An asparagine stands out on the helical surface of the flagellar protein FliT, offering hydrogen bonds right beside a stretch of leucines and isoleucines. This surface is the target of a 78-residue minibinder. All structures and binding outcomes described here are computed predictions, and none comes from an assay.

Target sequence: MGTISRLLEITQQLSAHVMKGLPKDDRELYIQRVNELLDQREAFLEEIPAHFTEEEKRQGLAILQLNEGFEPELDRQLKEIKMDIMLMNQKKTQSAHYANPYASVSGDGMFFDKKN

Starting binder: MTLKELAEEYISELQKIHDDIIRKVSKKPDKYSDEDIEQIKQDFKDVVDFINSIDDETDLRIYYGLVLAYMRPALAKN

Structure prediction before any mutation:
């Protein structure tokens, strides 16, 4: 199997993995696999020949098409994870504010009555 | 290693990739406008600012890993 065929195979695996979407659990494992596949891919990129057969040109076009497919999905995943982190931080801040001892003493504020 | 020290290490690694991307896109003015380059710089600043705002080590590792995964194909493409 030539270098371009191996690069295509790795790119197919990378695309398939990314296109499953950002998981709800085990996100570190998911991301580790993305970066491991990128490591393998970059190693083959360094071995790419200066001249391509007609078959290798077709394989190169397939690789480019896969890249155009999964790269926007990675961008969406970045926005999703940033949103999840921001929402978690916002909830922590709101919880600390509502646990204010003044609210316990007053007890009967309209806002807190609804939250009870 | 403190959370701040880890974030600084991650930002340093991302900065290297960012600098290479800027260098490569700057050599292609027929494809990338000055406005495109400024957007890339602003996007990276936003990444750095967000990394510095993360208060949980697991969240930091996850975000960094995905940013790294996003930026590496962009470097190779250009």
């Amino acid at each position: 199997m030539g270098t371009i065929s191996r690069l295509l195979e790795i790119t197919q695996q990378l695309s398939a993995h990314v296109m499953k979407g950002l998981p709800k659990d085990d996100r570190e494992l998911y991301i580790q696999r993305v970066n491991e596949l990128l490591d393998q891919r970059e190693a083959f990129l360094e071995e790419i020949p200066a001249h391509f057969t007609e078959e290798e040109k077709r394989q190169g076009l397939a690789i480019l098409q896969l890249n155009e497919g999964f790269e926007p999905e990675l961008d969406r995943q970045l926005k999703e994870i940033k949103m999840d982190i921001m929402l978690m931080n916002q909830k922590k801040t709101q919880s600390a504010h509502y646990a204010n001892p003044y609210a316990s003493v007053s007890g009967d504020g309209m806002f807190f009555d609804k939250k009870n | 290693m403190t959370l701040k020290e880890l974030a600084e290490e991650y930002i340093s690694e991302l900065q290297k990739i960012h600098d290479d991307i800027i260098r490569k896109v700057s050599k292609k003015p027929d494809k990338y406008s000055d406005e495109d380059i400024e957007q890339i710089k602003q996007d990276f600043k936003d990444v750095v600012d967000f990394i510095n705002s993360i208060d949980d080590e697991t969240d930091l590792r996850i975000y960094y890993g995905l940013v790294l995964a996003y930026m590496r194909p962009a470097l190779a493409k250009n």

The asparagine, target Asn35, initially hydrogen-bonds to binder Arg72 and the backbone of binder Gly65, both in the third helix. That helix also covers target Ile31, Leu74, Leu78 and Ile81. Every replacement below is in the binder, and each variant is compared with the baseline, the best design so far.

Changing leucine 68 to lysine would impair recognition of the target: true? Not true; predicted recognition improves, and this variant becomes the baseline. Both side chains only graze target Asn35 from the third helix. The binder shifts position, but the contacts do not explain the gain.

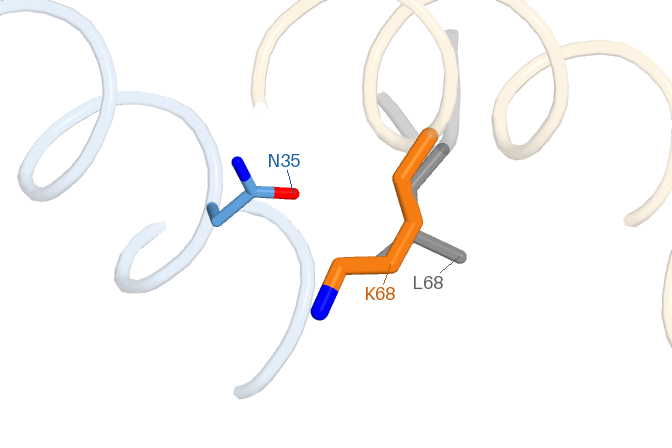
Leucine 68 to lysine beside target Asn35, with the old side chain gray, the new one orange and the target blue. Only one of the repeated predictions is pictured each time, with dashes for its possible hydrogen bonds; only those that persist from model to model count as bonds in the text.

Does proline 73 to arginine help, hurt or make no difference? It is predicted to be neutral, so the baseline stays. Proline, in the third helix, brushes target Arg41 and Glu71, whereas arginine rests against target Phe70 and Glu71 and forms a salt bridge with Asp113. These added contacts bring no clear benefit.

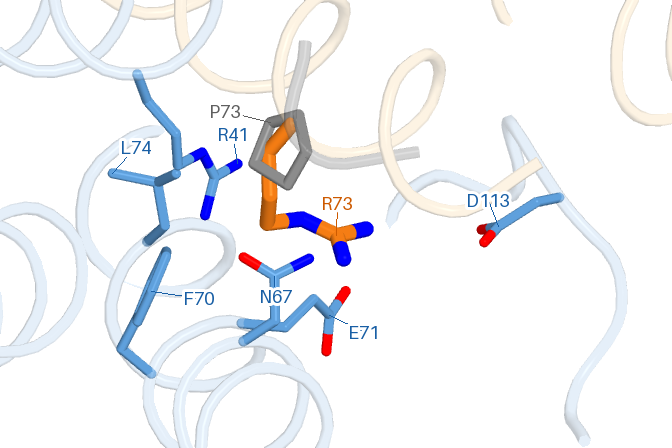
Proline 73 to arginine, with target Arg41, Phe70, Glu71 and Asp113.

Would tyrosine 63 to phenylalanine with valine 67 to tryptophan hurt the binder's grip? Yes, predicted binding weakens greatly, and the pair is dropped. Both third-helix positions still touch target Leu78, and position 63 keeps target Ile81, but the binder sits differently. Accommodating the bulky tryptophan may be responsible, though neither replacement is tested alone.

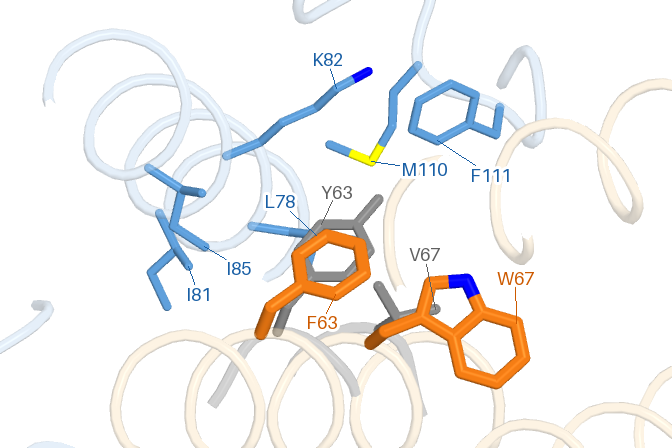
Tyrosine 63 to phenylalanine and valine 67 to tryptophan, with target Leu78, Ile81, Lys82 and Ile85.

How should a variant with isoleucine 40 to leucine, arginine 61 to asparagine, alanine 69 to leucine and alanine 76 to isoleucine rank? Far below the baseline in predicted binding, so it is discarded. Binder Leu69 reaches target Leu14, Val34, Leu38 and Leu74, while position 76 remains marginal. However, position 40 in the second helix leaves target Phe112, position 61 loses its salt bridge to target Glu28, and the repositioned binder gives up its hydrogen bonds to target Asn35. The polar losses plausibly outweigh the new packing.

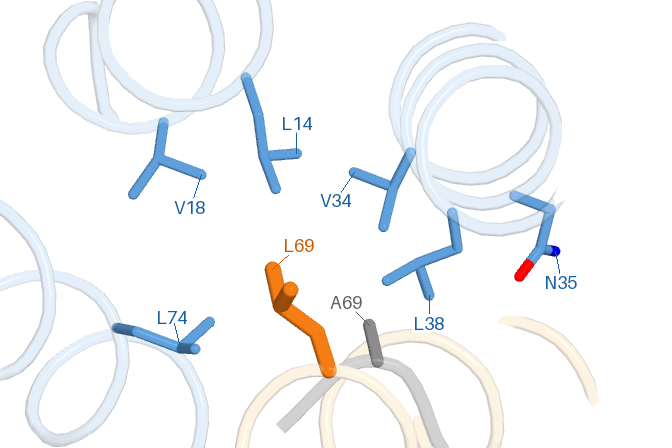
Alanine 69 to leucine, with target Leu14, Val34, Leu38 and Leu74.

Were the binder to carry tyrosine 70 to valine and proline 73 to alanine, how would it fare? Better, by prediction, and both enter the baseline. Valine keeps tyrosine's hydrophobic contacts with target Leu74 and Leu78 but leaves Asp75, and alanine settles against target Glu71, which proline only skims. Alanine also suits a helix better than proline does, although the two contributions cannot be separated.

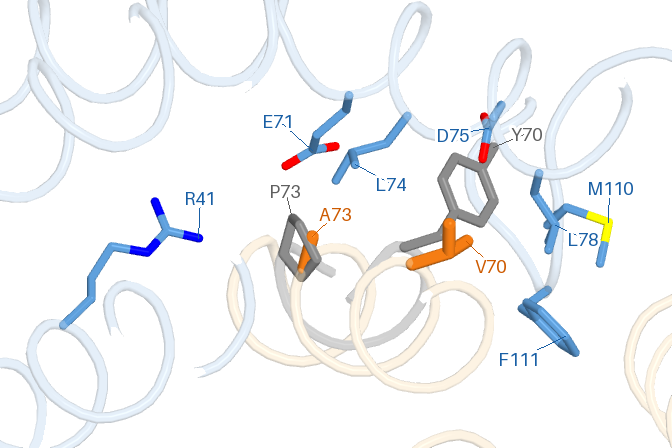
Tyrosine 70 to valine and proline 73 to alanine, with target Glu71, Leu74, Asp75 and Leu78.

Does glycine 65 to threonine reduce the binder's hold on the target? Yes, the modelled hold is greatly reduced, so glycine stays. Threonine meets target Ile31, but the backbone hydrogen bond to target Asn35 disappears. Having no side chain probably lets glycine bring the helix close enough to make that bond.

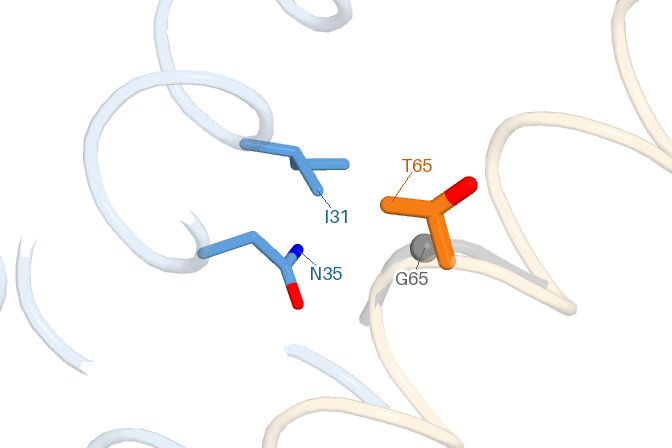
Glycine 65 to threonine, with target Ile31 and Asn35.

Is it true that combining isoleucine 62 to leucine, leucine 66 to methionine, alanine 74 to phenylalanine and alanine 76 to phenylalanine would impair recognition? No; recognition is expected to improve, and all four join the baseline. Flexible Met66 keeps target Ile31, Gln77 and Leu78 and adds Leu74 and Ile81, while binder Leu62 relinquishes target Ile81. Near the helix end, binder Phe76 lies against target Arg41, Leu45, Ile63 and Asn67, a patch alanine scarcely reaches; binder Phe74 only grazes target Glu71. Fuller packing may explain the gain, but no single replacement can be credited.

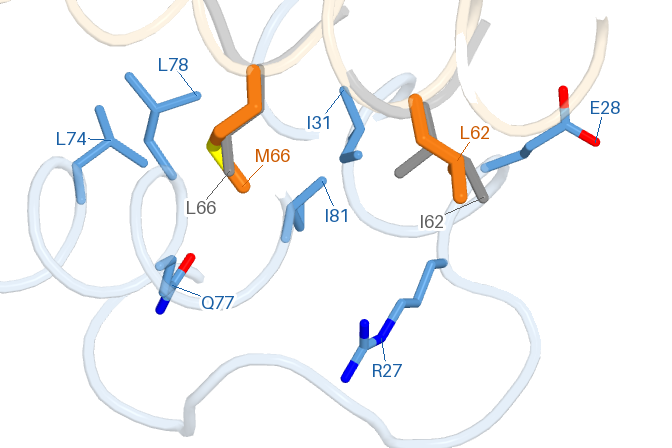
Leucine 66 to methionine and isoleucine 62 to leucine, with target Arg27, Ile31, Leu74, Leu78 and Ile81.

Is phenylalanine 50 to tyrosine helpful, harmful or neutral? Neutral in the prediction, and it is not adopted. From the second helix, phenylalanine touches target Lys82, Ile85 and Met86, while the more polar tyrosine keeps only Lys82. The salt bridge from binder Asp55 to target Lys92 also goes, suggesting that this edge of the interface is forgiving.

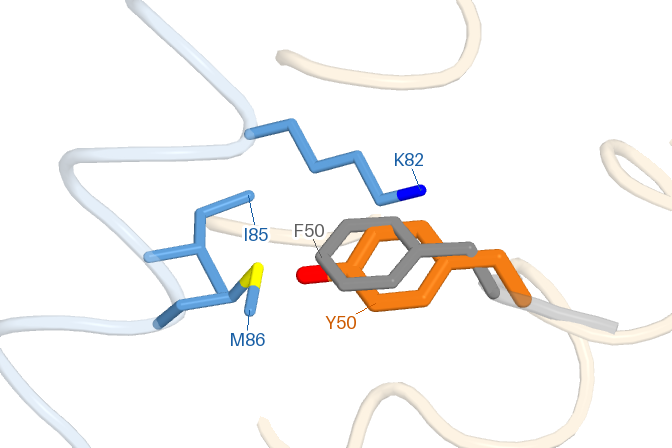
Phenylalanine 50 to tyrosine, with target Lys82, Ile85 and Met86.

Would lysine 68 to arginine loosen the binder's grip? No, computed binding holds steady, and lysine remains. Arginine keeps the positive charge and turns a glancing contact with target Asn35 into a hydrogen bond. That bond may add little because the asparagine already has partners.

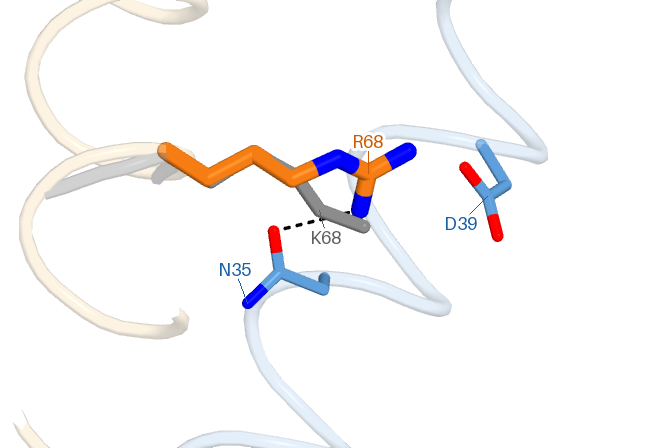
Lysine 68 to arginine, with target Asn35 and Asp39.

Where does a variant with phenylalanine 50 to tryptophan, methionine 66 to valine, alanine 69 to tryptophan and valine 70 to glutamate rank? Its predicted binding falls far below the baseline, which stands. Binder Trp69 spreads over target Ile31, Leu74, Gln77, Leu78 and Ile81, the former partners of binder Met66, while Val66 ends up at target Ile85. Binder Glu70 leaves target Leu74 and pairs with target Lys82, and binder Trp50 nearly loses contact. The large ring at position 69 may push the helix out of place, though any of the four could contribute.

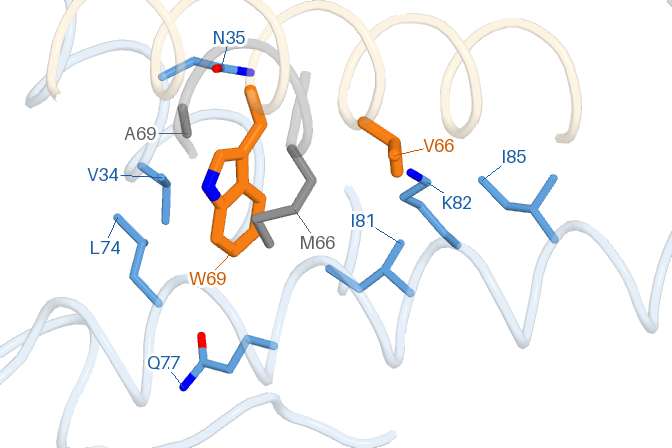
Alanine 69 to tryptophan and methionine 66 to valine, with target Val34, Leu74, Ile81 and Ile85.

With serine 26 to lysine and valine 70 to lysine, how would the binder fare? It is expected to be on par with the baseline, and neither is kept. Position 26, in the first helix, has no lasting target contact either way. Binder Lys70 trades packing against target Leu74 and Leu78 for a salt bridge with Asp75, apparently an even exchange.

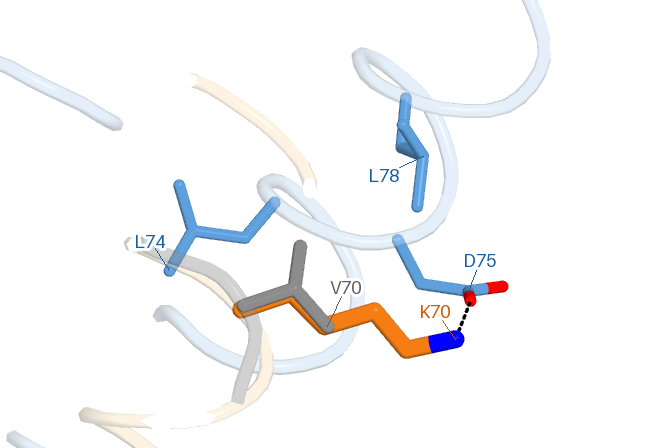
Valine 70 to lysine, with target Leu74, Asp75 and Leu78.

Does isoleucine 54 to glutamate lessen the hold on the target? No, the predicted hold is essentially unaffected, and the baseline is unchanged. This loop residue gives up a hydrophobic contact with target Ile85 and gains a hydrogen bond to target Asn89, which may compensate.

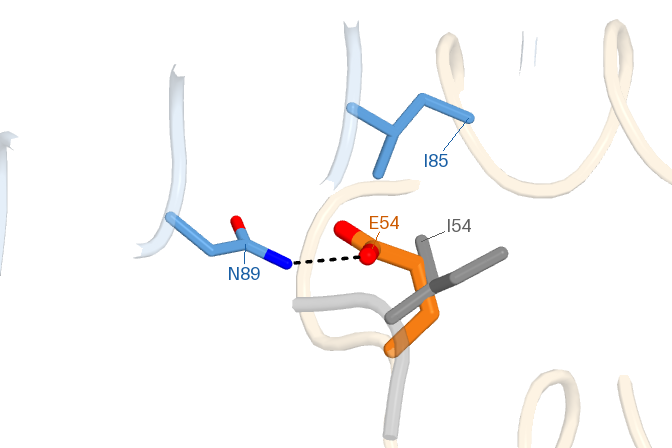
Isoleucine 54 to glutamate, with target Ile85 and Asn89.

Changing valine 67 to methionine would impair recognition: true or false? False; modelled recognition stays steady, and valine is retained. Methionine preserves the contact with target Leu78 and extends to target Met110. A flexible chain may fit here more easily than the rigid tryptophan tried earlier.

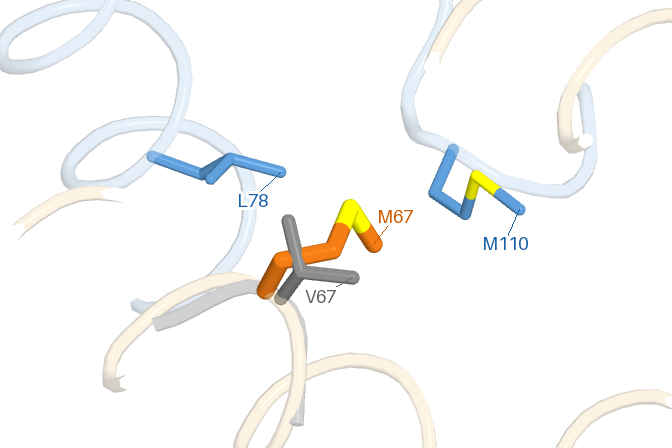
Valine 67 to methionine, with target Leu78 and Met110.

How would you rate tyrosine 63 to isoleucine with alanine 73 to isoleucine? Neutral for predicted binding, so neither is carried forward. Position 63 keeps target Lys82 and exchanges Leu78 for Ile81 and Ile85. Position 73 loses its backbone hydrogen bond to target Asn67 but nestles against target Leu38, Phe70 and Glu71. Gains and losses seem to cancel.

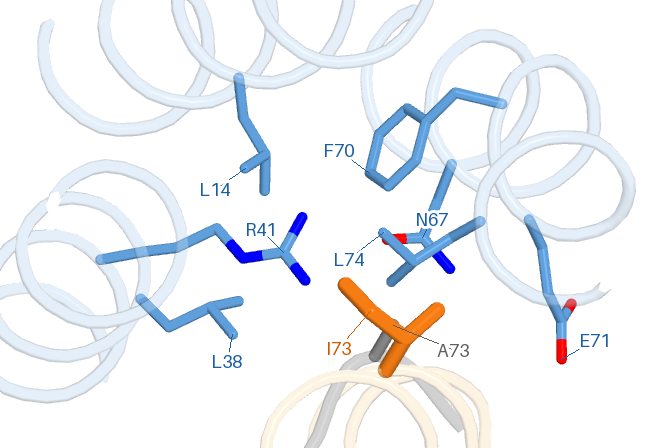
Alanine 73 to isoleucine, with target Leu38, Asn67, Phe70 and Glu71.

Would isoleucine 54 to alanine with alanine 73 to methionine weaken the grip? No, binding is expected to stay about the same, and the baseline stands. The shortened loop side chain lets go of target Ile85, while methionine replaces the backbone hydrogen bond with packing against target Asn67, Phe70 and Glu71. Again, a larger residue at position 73 brings no evident advantage.

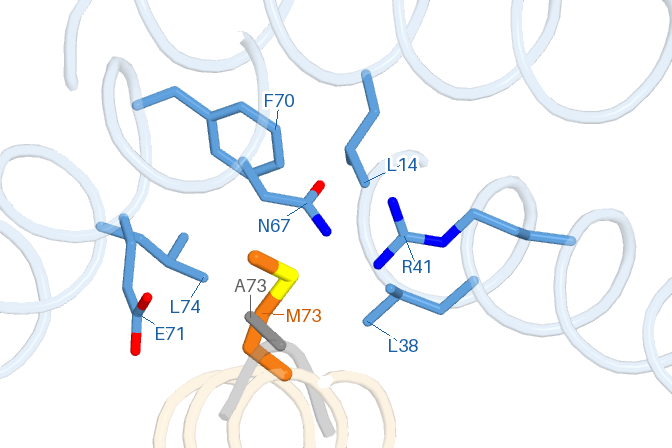
Alanine 73 to methionine, with target Asn67, Phe70 and Glu71.

How should leucine 62 to tryptophan rank against the baseline? Level with it in computed binding, so leucine stays. Both residues lie against target Arg27 and Ile31, and tryptophan hydrogen-bonds to target Glu28 where leucine simply touches it. This part of the third helix appears to have room for a large ring.

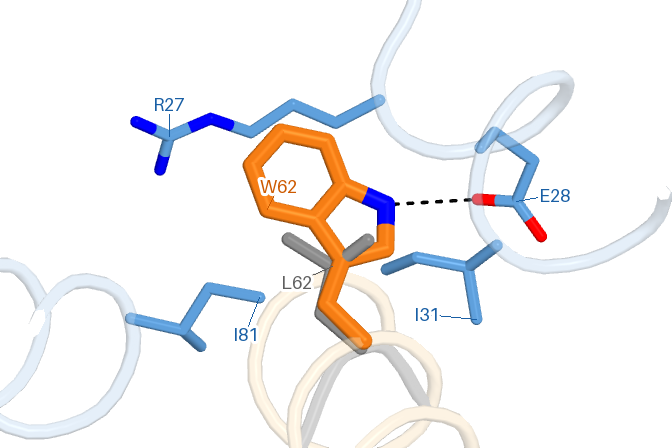
Leucine 62 to tryptophan, with target Arg27, Glu28 and Ile31.

The best design overall carries Leu62, Met66, Lys68, Val70, Ala73, Phe74 and Phe76. Its predicted binding is far better than that of the starting binder, and its interface is modelled with confidence.

Final binder: MTLKELAEEYISELQKIHDDIIRKVSKKPDKYSDEDIEQIKQDFKDVVDFINSIDDETDLRLYYGMVKAVMRAFLFKN

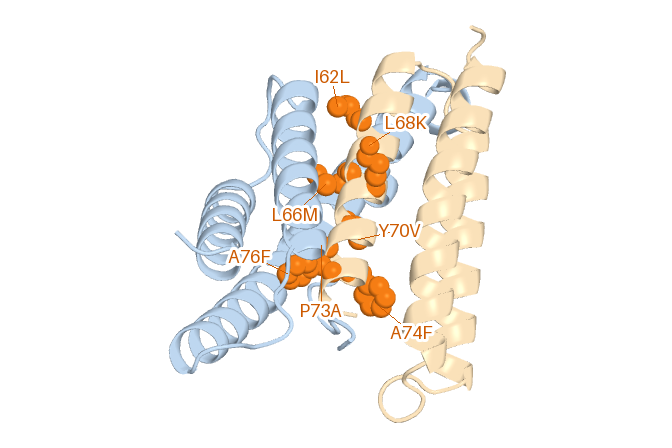
The final complex, with the target pale blue, the binder pale orange and side chains that differ from the start as orange spheres.

The predictions favor a binder whose third helix lies close against FliT. They favor glycine at position 65, with its backbone bonded to target Asn35, and the best design keeps arginines on either side: Arg61 pairs with target Glu28, and Arg72 with target Asp39 and Glu42. Moderate hydrophobic side chains at binder positions 62, 66, 67 and 70 together cover target Ile31, Leu74, Leu78 and Ile81. Farther along, alanine suffices at 73, phenylalanine at 76 reaches target Leu45 and Ile63, and lysine at 77 pairs with target Glu71. Lysine is favored over leucine at 68, and arginine does about as well; the other adopted replacements are supported only as groups.

Binder positions 50, 54, 62, 70 and 73 tolerate some variety without further predicted gain. The clearest thing to avoid is a side chain such as threonine at 65. Bulk at 69 and tryptophan at 67 are also suspect, since they appear only in combinations that move the binder and sharply lower its predicted binding.